Substitutions in a nanobody designed against an Aureispira lipoprotein

The target was a lipoprotein from an unclassified Aureispira, possibly just one domain of it: MFKSIKTRKRFLIGILSLFTIISCTNTNSDSKPCKYKPPVAIFEGIDRFSNHSFEVTGQDAVERVFIPKMNMTIELYQSGCDFLQQEYRILLEEAYPLNTPAEVCALHISNIFLILAGEAPEKLGLFQQWAAAIQAAAKSFKYNEKILLKGTAIHAQIDKTHQTESAMLSIIFSQ

The starting nanobody, numbered sequentially rather than by an antibody scheme: QVQLQESGGGLVQAGGSLRLSCAASGNIFRIYNMGWYRQAPGKEREFVAAIFEIGRTSYADSVKGRFTISRDNAKNTVYLQMNSLKPEDTAVYYCASQFVGYWGQGTQVTVSS

Modelled complex:
């Protein structure tokens, strides 16, 4: 009793094609299309988080979210026309002293990413892998210098905060 | 809410030793990243040492080889063993939790020459 399996496969393929076509629309004022798709929100729809906003301008985006459990705001800057970049800006209550080693900041960011993955594993589970990669590379970080995360094609850079009043951690991921 | 209490400061001769303790209190907190910072009169607060959940440690270059940070997770307590003390180590020493930015009240360390 063999049934119409071929008919169901064709139906599923058609649905997937519709979603792909929607994500490929790219109208810009420049003469050349971008290599990559526009950024998408990654913190959207997480009930434990608040004050979520996401603004796209062309191939750039700024996403903001507040995490009440940590009393913490995260800003995510994404750019992705010809190369991909994500900058996480994590707003702290107090700035680090200026002589704080980059390793200490890296491990703090790694702990924050582990907490994010735990708070919303369905949407943020990937932060567990980022946390592990940062932790493994922690001693290699120097402020304002790119390092290659082992086993990936991704570079990471921790930007130094210049001001004691500017309580911020910054990590940049790029391909 | 985490509360931090330093103890063990005092007056010591150059070349001597002190052990600082930091008792952390909190309802549900695990102490992932604990550190020691110091501030000498007229100077900015500076990093001294940090300890992480898995026992990894980091030290300022000026104290490496002389100071040892450790933790007792059962007591929620972090220690700073300070050996071969120099007059330049004179400062108020602060325990800190880097996860939530809490500081203790500080303990004075004075190293006489």
């Amino acid at each position: 009793m063999f049934k119409s399996i071929k008919t169901r496969k064709r139906f599923l393929i058609g649905i997937l094609s519709l979603f792909t076509i929607i994500s490929c629309t790219n109208t810009n004022s420049d003469s050349k299309p971008c290599k990559y798709k526009p950024p998408v929100a990654i913190f959207e729809g997480i009930d434990r988080f608040s004050n979520h906003s996401f603004e796209v301008t062309g191939q750039d985006a700024v996403e903001r979210v507040f995490i009440p459990k940590m009393n913490m705001t995260i800003e995510l800057y994404q750019s992705g026309c010809d190369f991909l970049q994500q900058e996480y800006r994590i707003l702290l209550e107090e700035a680090y002293p200026l002589n704080t080693p980059a390793e200490v900041c890296a491990l703090h960011i790694s702990n924050i990413f582990l907490i994010l993955a735990g708070e919303a594993p369905e949407k943020l589970g990937l932060f567990q892998q980022w946390a592990a990669a940062i932790q493994a590379a922690a001693k290699s970080f120097k402020y304002n210098e790119k390092i290659l995360l082992k086993g990936t094609a991704i570079h990471a850079q921790i930007d130094k905060t210049h001001q004691t009043e500017s309580a911020m951690l910054s990590i940049i991921f790029s391909q | 809410q985490v509360q931090l209490q330093e103890s063990g400061g005092g007056l010591v001769q150059a070349g001597g030793s002190l052990r600082l303790s930091c008792a952390a209190s909190g309802n549900i907190f695990r102490i992932y990243n604990m550190g020691w910072y110091r501030q000498a009169p007229g100077k900015e607060r500076e990093f001294v040492a940090a300890i992480f959940e898995i026992g990894r440690t980091s030290y300022a270059d000026s104290v490496k080889g002389r100071f040892t940070i450790s933790r007792d997770n059962a007591k929620n307590t972090v220690y700073l063993q300070m050996n071969s003390l120099k007059p330049e180590d004179t400062a108020v020493y602060y325990c800190a939790s880097q996860f939530v930015g809490y500081w203790g009240q500080g303990t004075q360390v004075t190293v006489s020459s």

All structures and outcomes here came from computation, and none was measured by experiment.

The first mutant combined T57N and S58D in CDR2 with Q98W in CDR3. In the starting design, the parent here, T57 grazed the target's E103 and K139, S58 hydrogen-bonded to E103, and Q98 lay against the target's H108 and bonded to it through the backbone. The mutant was predicted to be affinity-reducing. It had no reliable binding pose. An aspartate beside E103 may have been repelled, or tryptophan may have been too bulky, but the effects could not be separated.

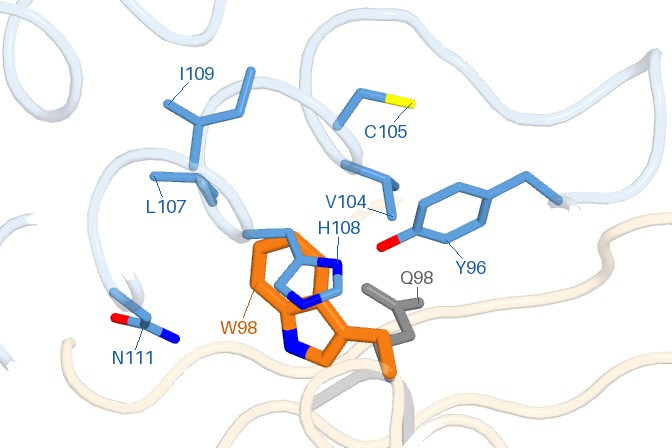
Q98W laid onto the parent's pose near the target's Y96, V104 and H108, with the old side chain gray, the new one orange and target residues blue. The close-ups each come from a single predicted structure, whose polar contacts are dashed; the text goes by what most predictions agree on, which may be fewer bonds.

Next came I31L and N33D in CDR1, with I54R in CDR2. Neither isoleucine had a steady partner, while N33 hydrogen-bonded to the target's N111. The modelled grip neither tightened nor loosened. L31 and R54 found no lasting contacts, and D33 only brushed the target's H108 and N111, suggesting that the original hydrogen bond was dispensable.

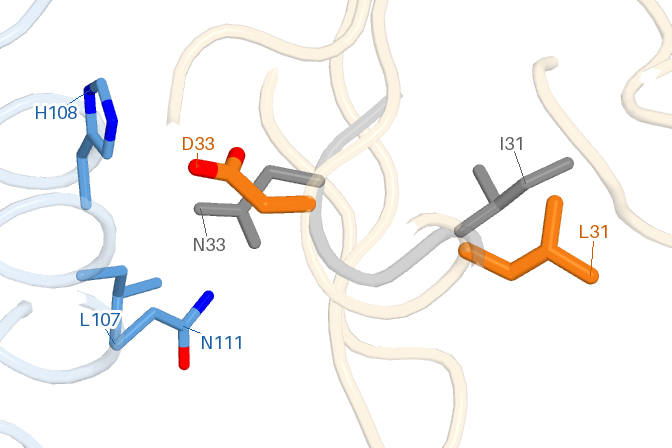
N33D and I31L, with the target's L107, H108 and N111.

A50S added a hydroxyl to a CDR2 alanine that lightly touched the target's V104. Predicted binding was worse than the parent's. No dependable pose emerged, perhaps because a polar group was poorly suited to a spot beside a hydrophobic valine.

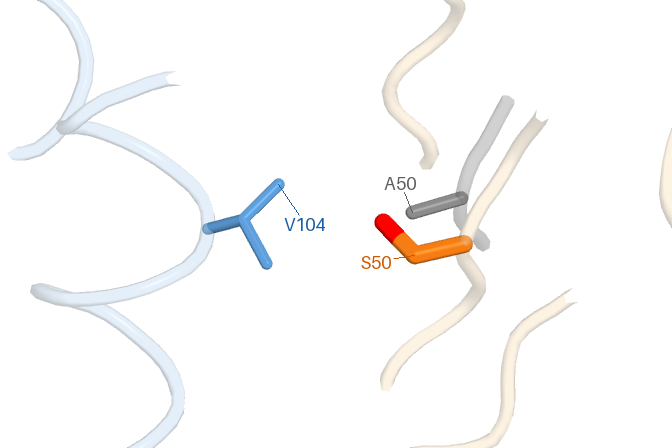
A50S beside the target's V104.

G101D put an acidic side chain on a CDR3 glycine that skimmed the target's E94. In the model, it left binding as it was. The aspartate made only glancing contact with the target's E93, probably too little for the like charges to matter.

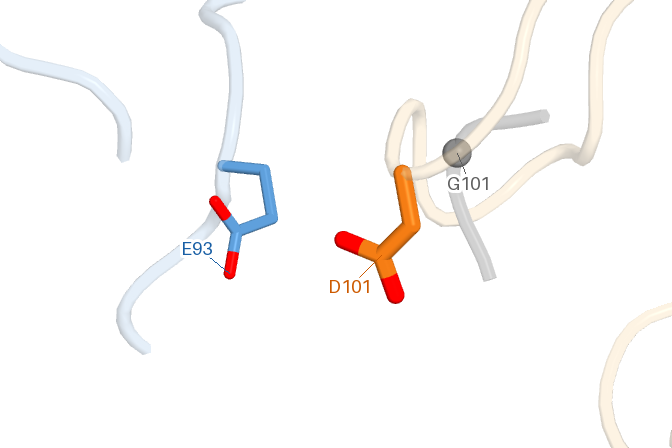
G101D near the target's E93.

A50I replaced the alanine next to the target's V104 with a larger, branched hydrophobic residue. The bottom line was poorer predicted binding. Again the pose was uncertain. Since serine and isoleucine both fared worse, this position may have had little room for anything beyond a methyl group.

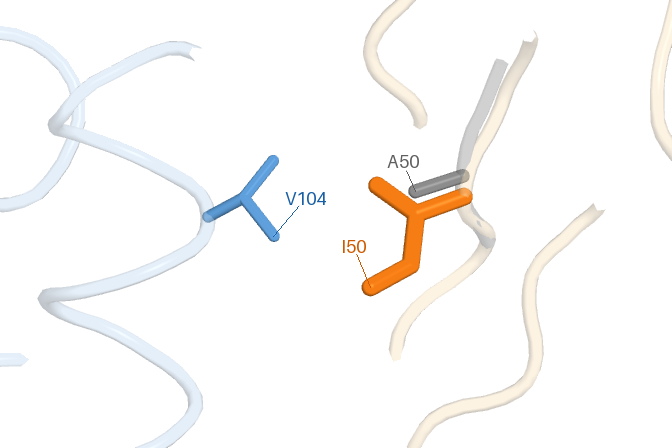
A50I beside the target's V104.

N33Q lengthened the CDR1 side chain that hydrogen-bonded to the target's N111. The substitution was classed as neutral for predicted affinity. Glutamine bonded to the backbone of the target's L107 instead, apparently an even trade along the same helix.

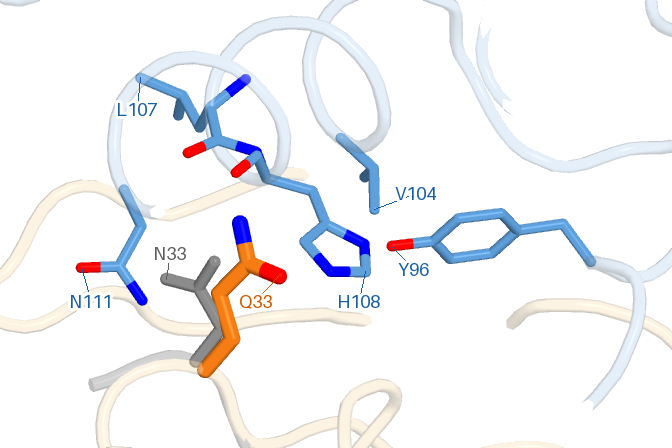
N33Q with the target's L107, H108 and N111.

F52D swapped a CDR2 phenylalanine, which rested on the target's V104 and L107, for aspartate. The computed grip loosened. The mutant could not be placed with confidence, plausibly because a charge against these hydrophobic residues would lose its surrounding water and gain no partner.

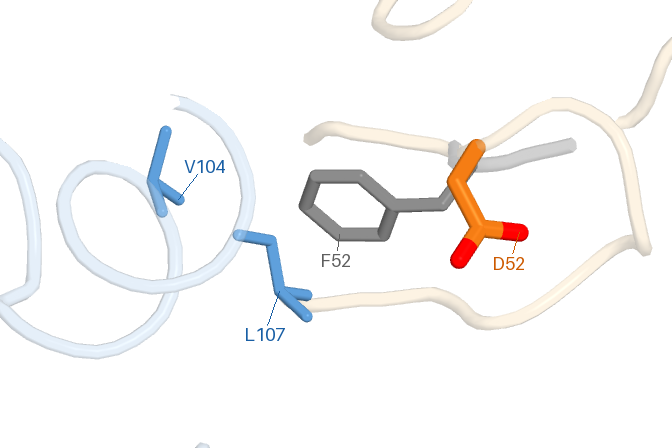
F52D laid onto the parent's pose, with the target's V104 and L107.

The next mutant carried Y32F, R56K and F99Y, one in each CDR. Y32 grazed the target's N111, R56 hydrogen-bonded to the backbone of its Q135, and F99 packed against its I115. The modelled interaction was worse than the parent's. There was no trustworthy pose. Lysine's shorter reach or a new hydroxyl near I115 might have been responsible, but none of these conservative substitutions was tried alone.

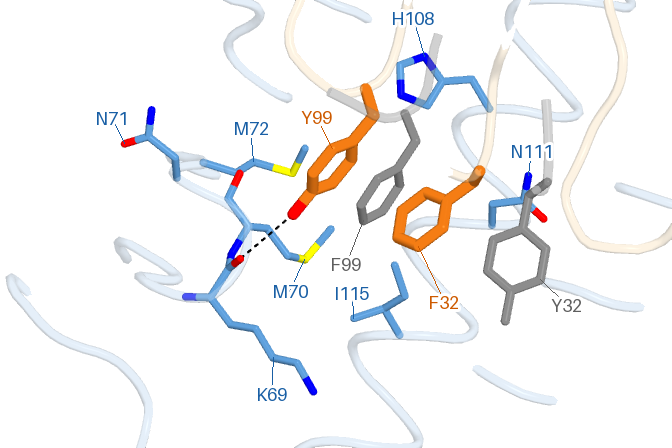
F99Y and Y32F, with target residues including M70, M72, N111 and I115.

S58V replaced the CDR2 serine that hydrogen-bonded to the target's E103. It was predicted to strengthen binding. Valine packed against the target's E103 and V104, and the binder's I54 settled onto Q135, although its W103 stopped packing against the target's E94. A compact nonpolar contact seemed to be worth more here than the hydrogen bond. This mutant became the parent.

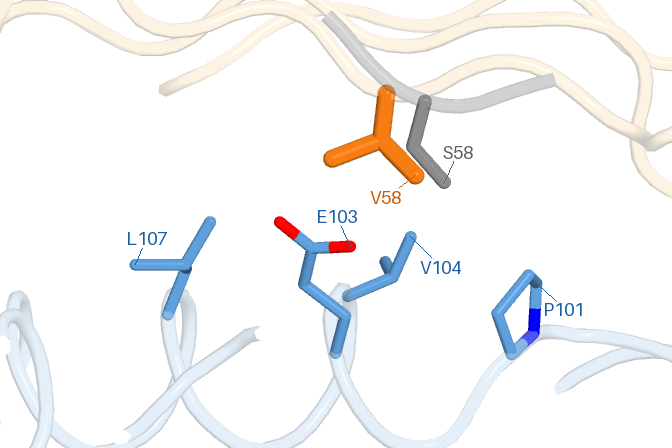
S58V with the target's P101, E103, V104 and L107.

V58H then put a histidine in place of that valine against the target's E103 and V104. The upshot was much poorer predicted binding. No convincing pose remained, suggesting that the larger, polar ring did not fit where serine and valine had.

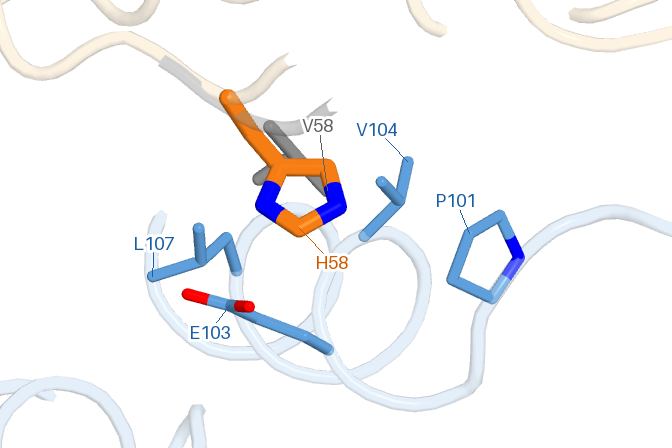
V58H with the target's P101, E103, V104 and L107.

F29Y added a hydroxyl to a CDR1 phenylalanine that had no steady contact with the target. It came out as strongly affinity-enhancing in the prediction. The pose shifted, and Y29 packed against the target's K69 and I115. The binder's R30 formed a salt bridge with the target's E93, while F99 exchanged I112 for Y96 and V104, and Q98 lost its backbone bond to H108. Tyrosine probably suited a partly polar, partly hydrophobic site, though the gain may have been spread across the rearranged interface. F29Y joined S58V in the parent.

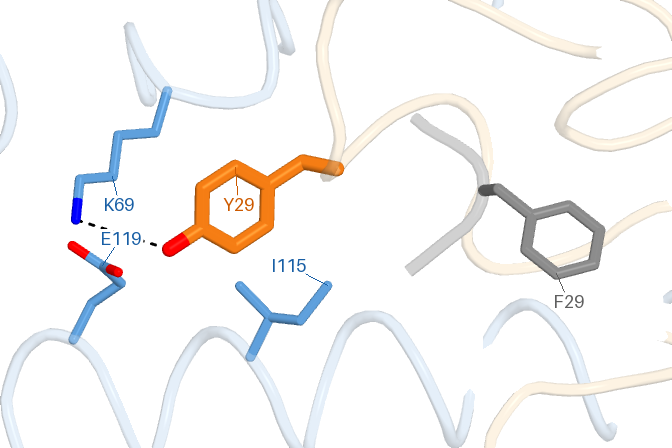
F29Y with the target's K69, I115 and E119, the old binder laid onto the new pose.

I54H changed the CDR2 isoleucine that now leaned on the target's Q135. The predicted hold on the target stayed about the same. Histidine had no steady partner, and other contacts lapsed, including the bond from the binder's N33 to the target's N111. The packing on Q135 apparently contributed little.

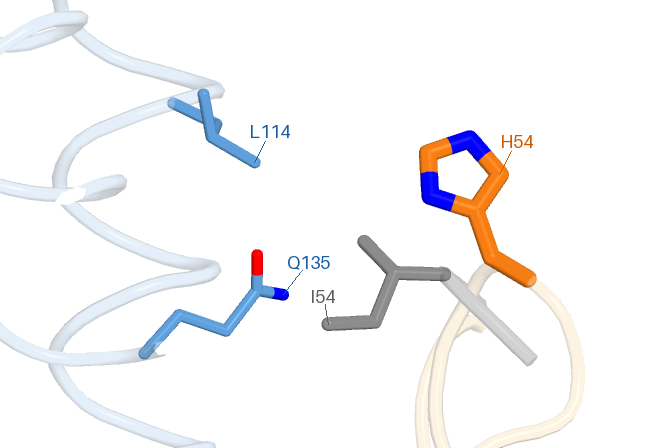
I54H near the target's L114 and Q135.

F52S removed the CDR2 ring that by now covered the target's V104, L107 and H108. Predicted binding was roughly equal to the parent's. Serine made no lasting contact, and the pose moved. The binder's V58 gained the target's P101, while its Y37 lost a hydrogen bond to T100. Repositioning may have compensated for the missing ring.

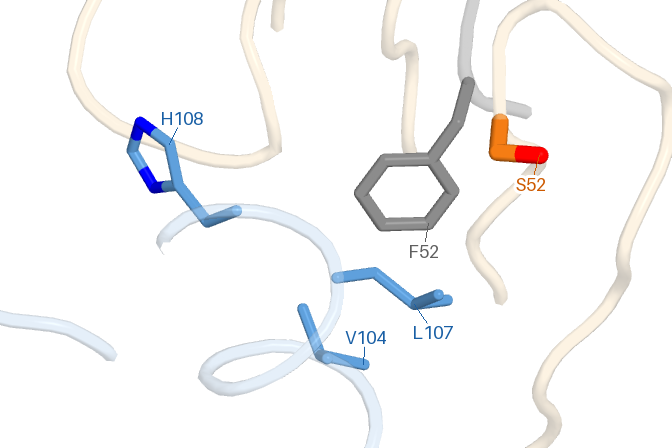
F52S with the target's V104, L107 and H108.

F52P put proline in place of the same ring over the target's V104, L107 and H108. It greatly weakened binding in the model. No reliable pose was found. Because serine had been tolerated, the likelier cause was proline's constraint on the CDR2 backbone rather than the loss of packing.

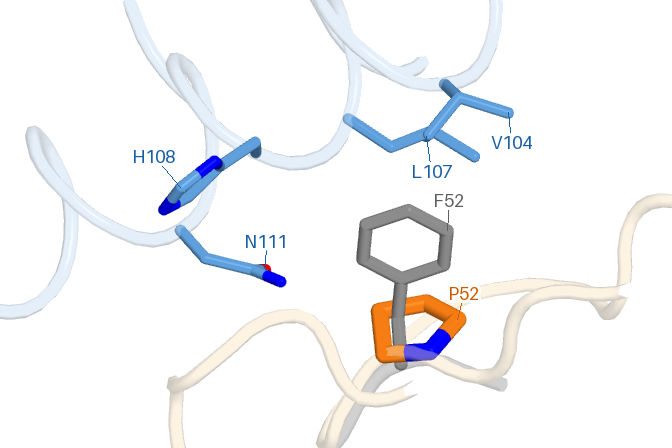
F52P with the target's V104, L107, H108 and N111.

I54K placed a positive charge where the binder's isoleucine met the target's Q135. On balance, predicted binding was unaffected. Lysine found no steady partner, and the pose shifted, with gains such as a backbone bond from the binder's Q98 to the target's Y96 and losses such as N33's bond to N111. Like arginine and histidine before it, lysine may simply have stayed in solvent.

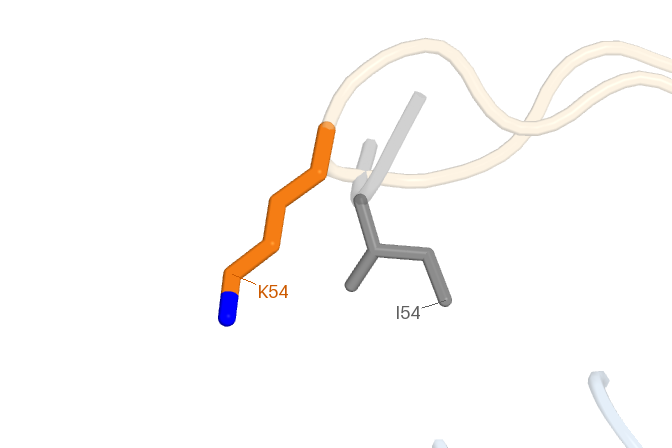
I54K with the old binder laid onto the new pose and no target residue close enough to draw.

F52A cut the phenylalanine lying on the target's V104, L107 and H108 down to a methyl group. The prediction classed it as affinity-neutral. Alanine only brushed L107. In a shifted pose, the binder's V58 reached the target's P101 and its F99 moved from Y96 to I112 and I115, while N33 and Y37 lost hydrogen bonds. As with serine, the interface seemed able to adjust around a small, uncharged residue.

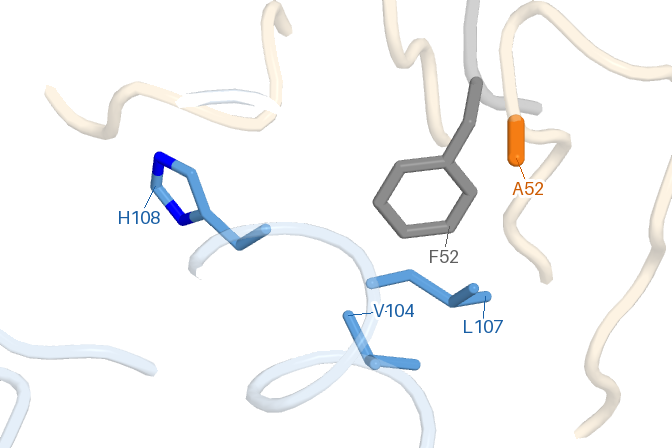
F52A with the target's V104, L107 and H108.

Another mutant combined Y32L and N33D in CDR1 with I54N in CDR2. In the parent, Y32 packed against the target's I115, N33 hydrogen-bonded to its N111, and I54 rested on its Q135. The modelled grip tightened. D33 packed against and hydrogen-bonded to both H108 and N111, while L32 only grazed I115 and N54 skimmed N111 and Q135. The pose shifted too: the binder's F99 left the target's Y96 and V104 for M72 and I112, and Q98 gained a backbone bond to Y96.

A carboxylate accepting hydrogen bonds from histidine and asparagine was a plausible source of the gain. However, N33D had been part of a neutral mutant earlier, so no single substitution could take the credit. All three were carried forward.

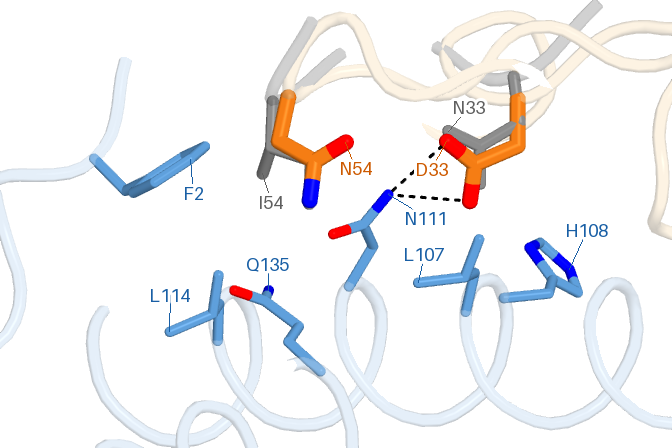
N33D and I54N, with target residues including H108, N111, L114 and Q135.

N54Y put an aromatic ring in place of the CDR2 asparagine that lightly touched the target's N111 and Q135. Predicted binding fell below the parent's. Tyrosine only brushed the target's L114, the binder's R56 came close to the like-charged K139 of the target, and framework residue F47 lost its packing on T100. Those indirect changes may have cost more than the ring supplied.

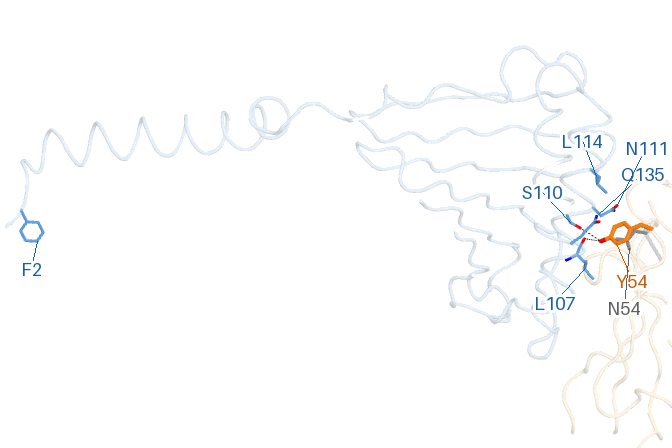
N54Y, with target residues including L107, N111, L114 and Q135.

The best design overall carried F29Y, Y32L, N33D, I54N and S58V. It had a confidently modelled interface and was predicted to bind far better than the starting nanobody.

Its sequence was: QVQLQESGGGLVQAGGSLRLSCAASGNIYRILDMGWYRQAPGKEREFVAAIFENGRTVYADSVKGRFTISRDNAKNTVYLQMNSLKPEDTAVYYCASQFVGYWGQGTQVTVSS

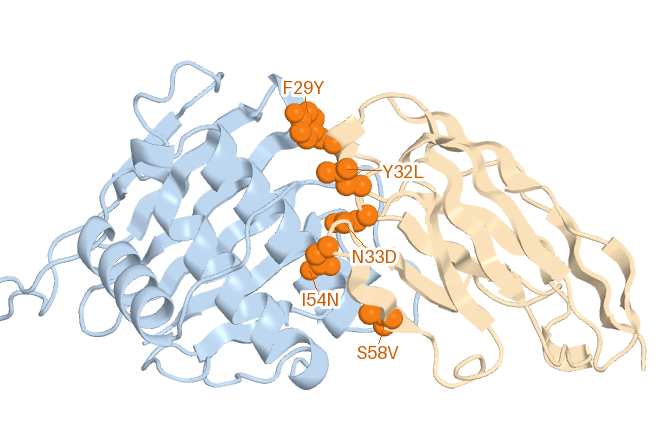
The final complex, with the target pale blue, the binder pale orange and side chains that differ from the start shown as orange spheres.

The predictions favored a binder that covered the target's helical face from E103 to I115 and reached the residues on either side. The clearest individual gains came from tyrosine at binder position 29, which ended up hydrogen-bonded to the target's K69 and packed against K69, M70 and I115, and from a compact valine at 58, against P101, E103 and V104. Aspartate at 33 suited the target's H108 and N111, at least in the company of L32 and N54.

Other contacts supported the final model, though their contributions were not isolated. The binder's F99 supplied a hydrophobic ring for the target's M72, H108 and I112, and its N27, R30 and R56 hydrogen-bonded to target backbone. The target's loop from L92 to P101 was met by the binder's Q98 and V100 and by the framework aromatics Y37, F47 and W103.

Near the target's V104, the predictions favored keeping alanine at binder position 50 and avoiding histidine at 58. Position 52 accepted phenylalanine, alanine or serine, but aspartate and especially proline were disfavored. Position 54 tolerated several polar or positively charged side chains, though tyrosine fared worse there. The combinations of T57N, S58D and Q98W and of Y32F, R56K and F99Y were also disfavored, with the responsible substitutions unresolved.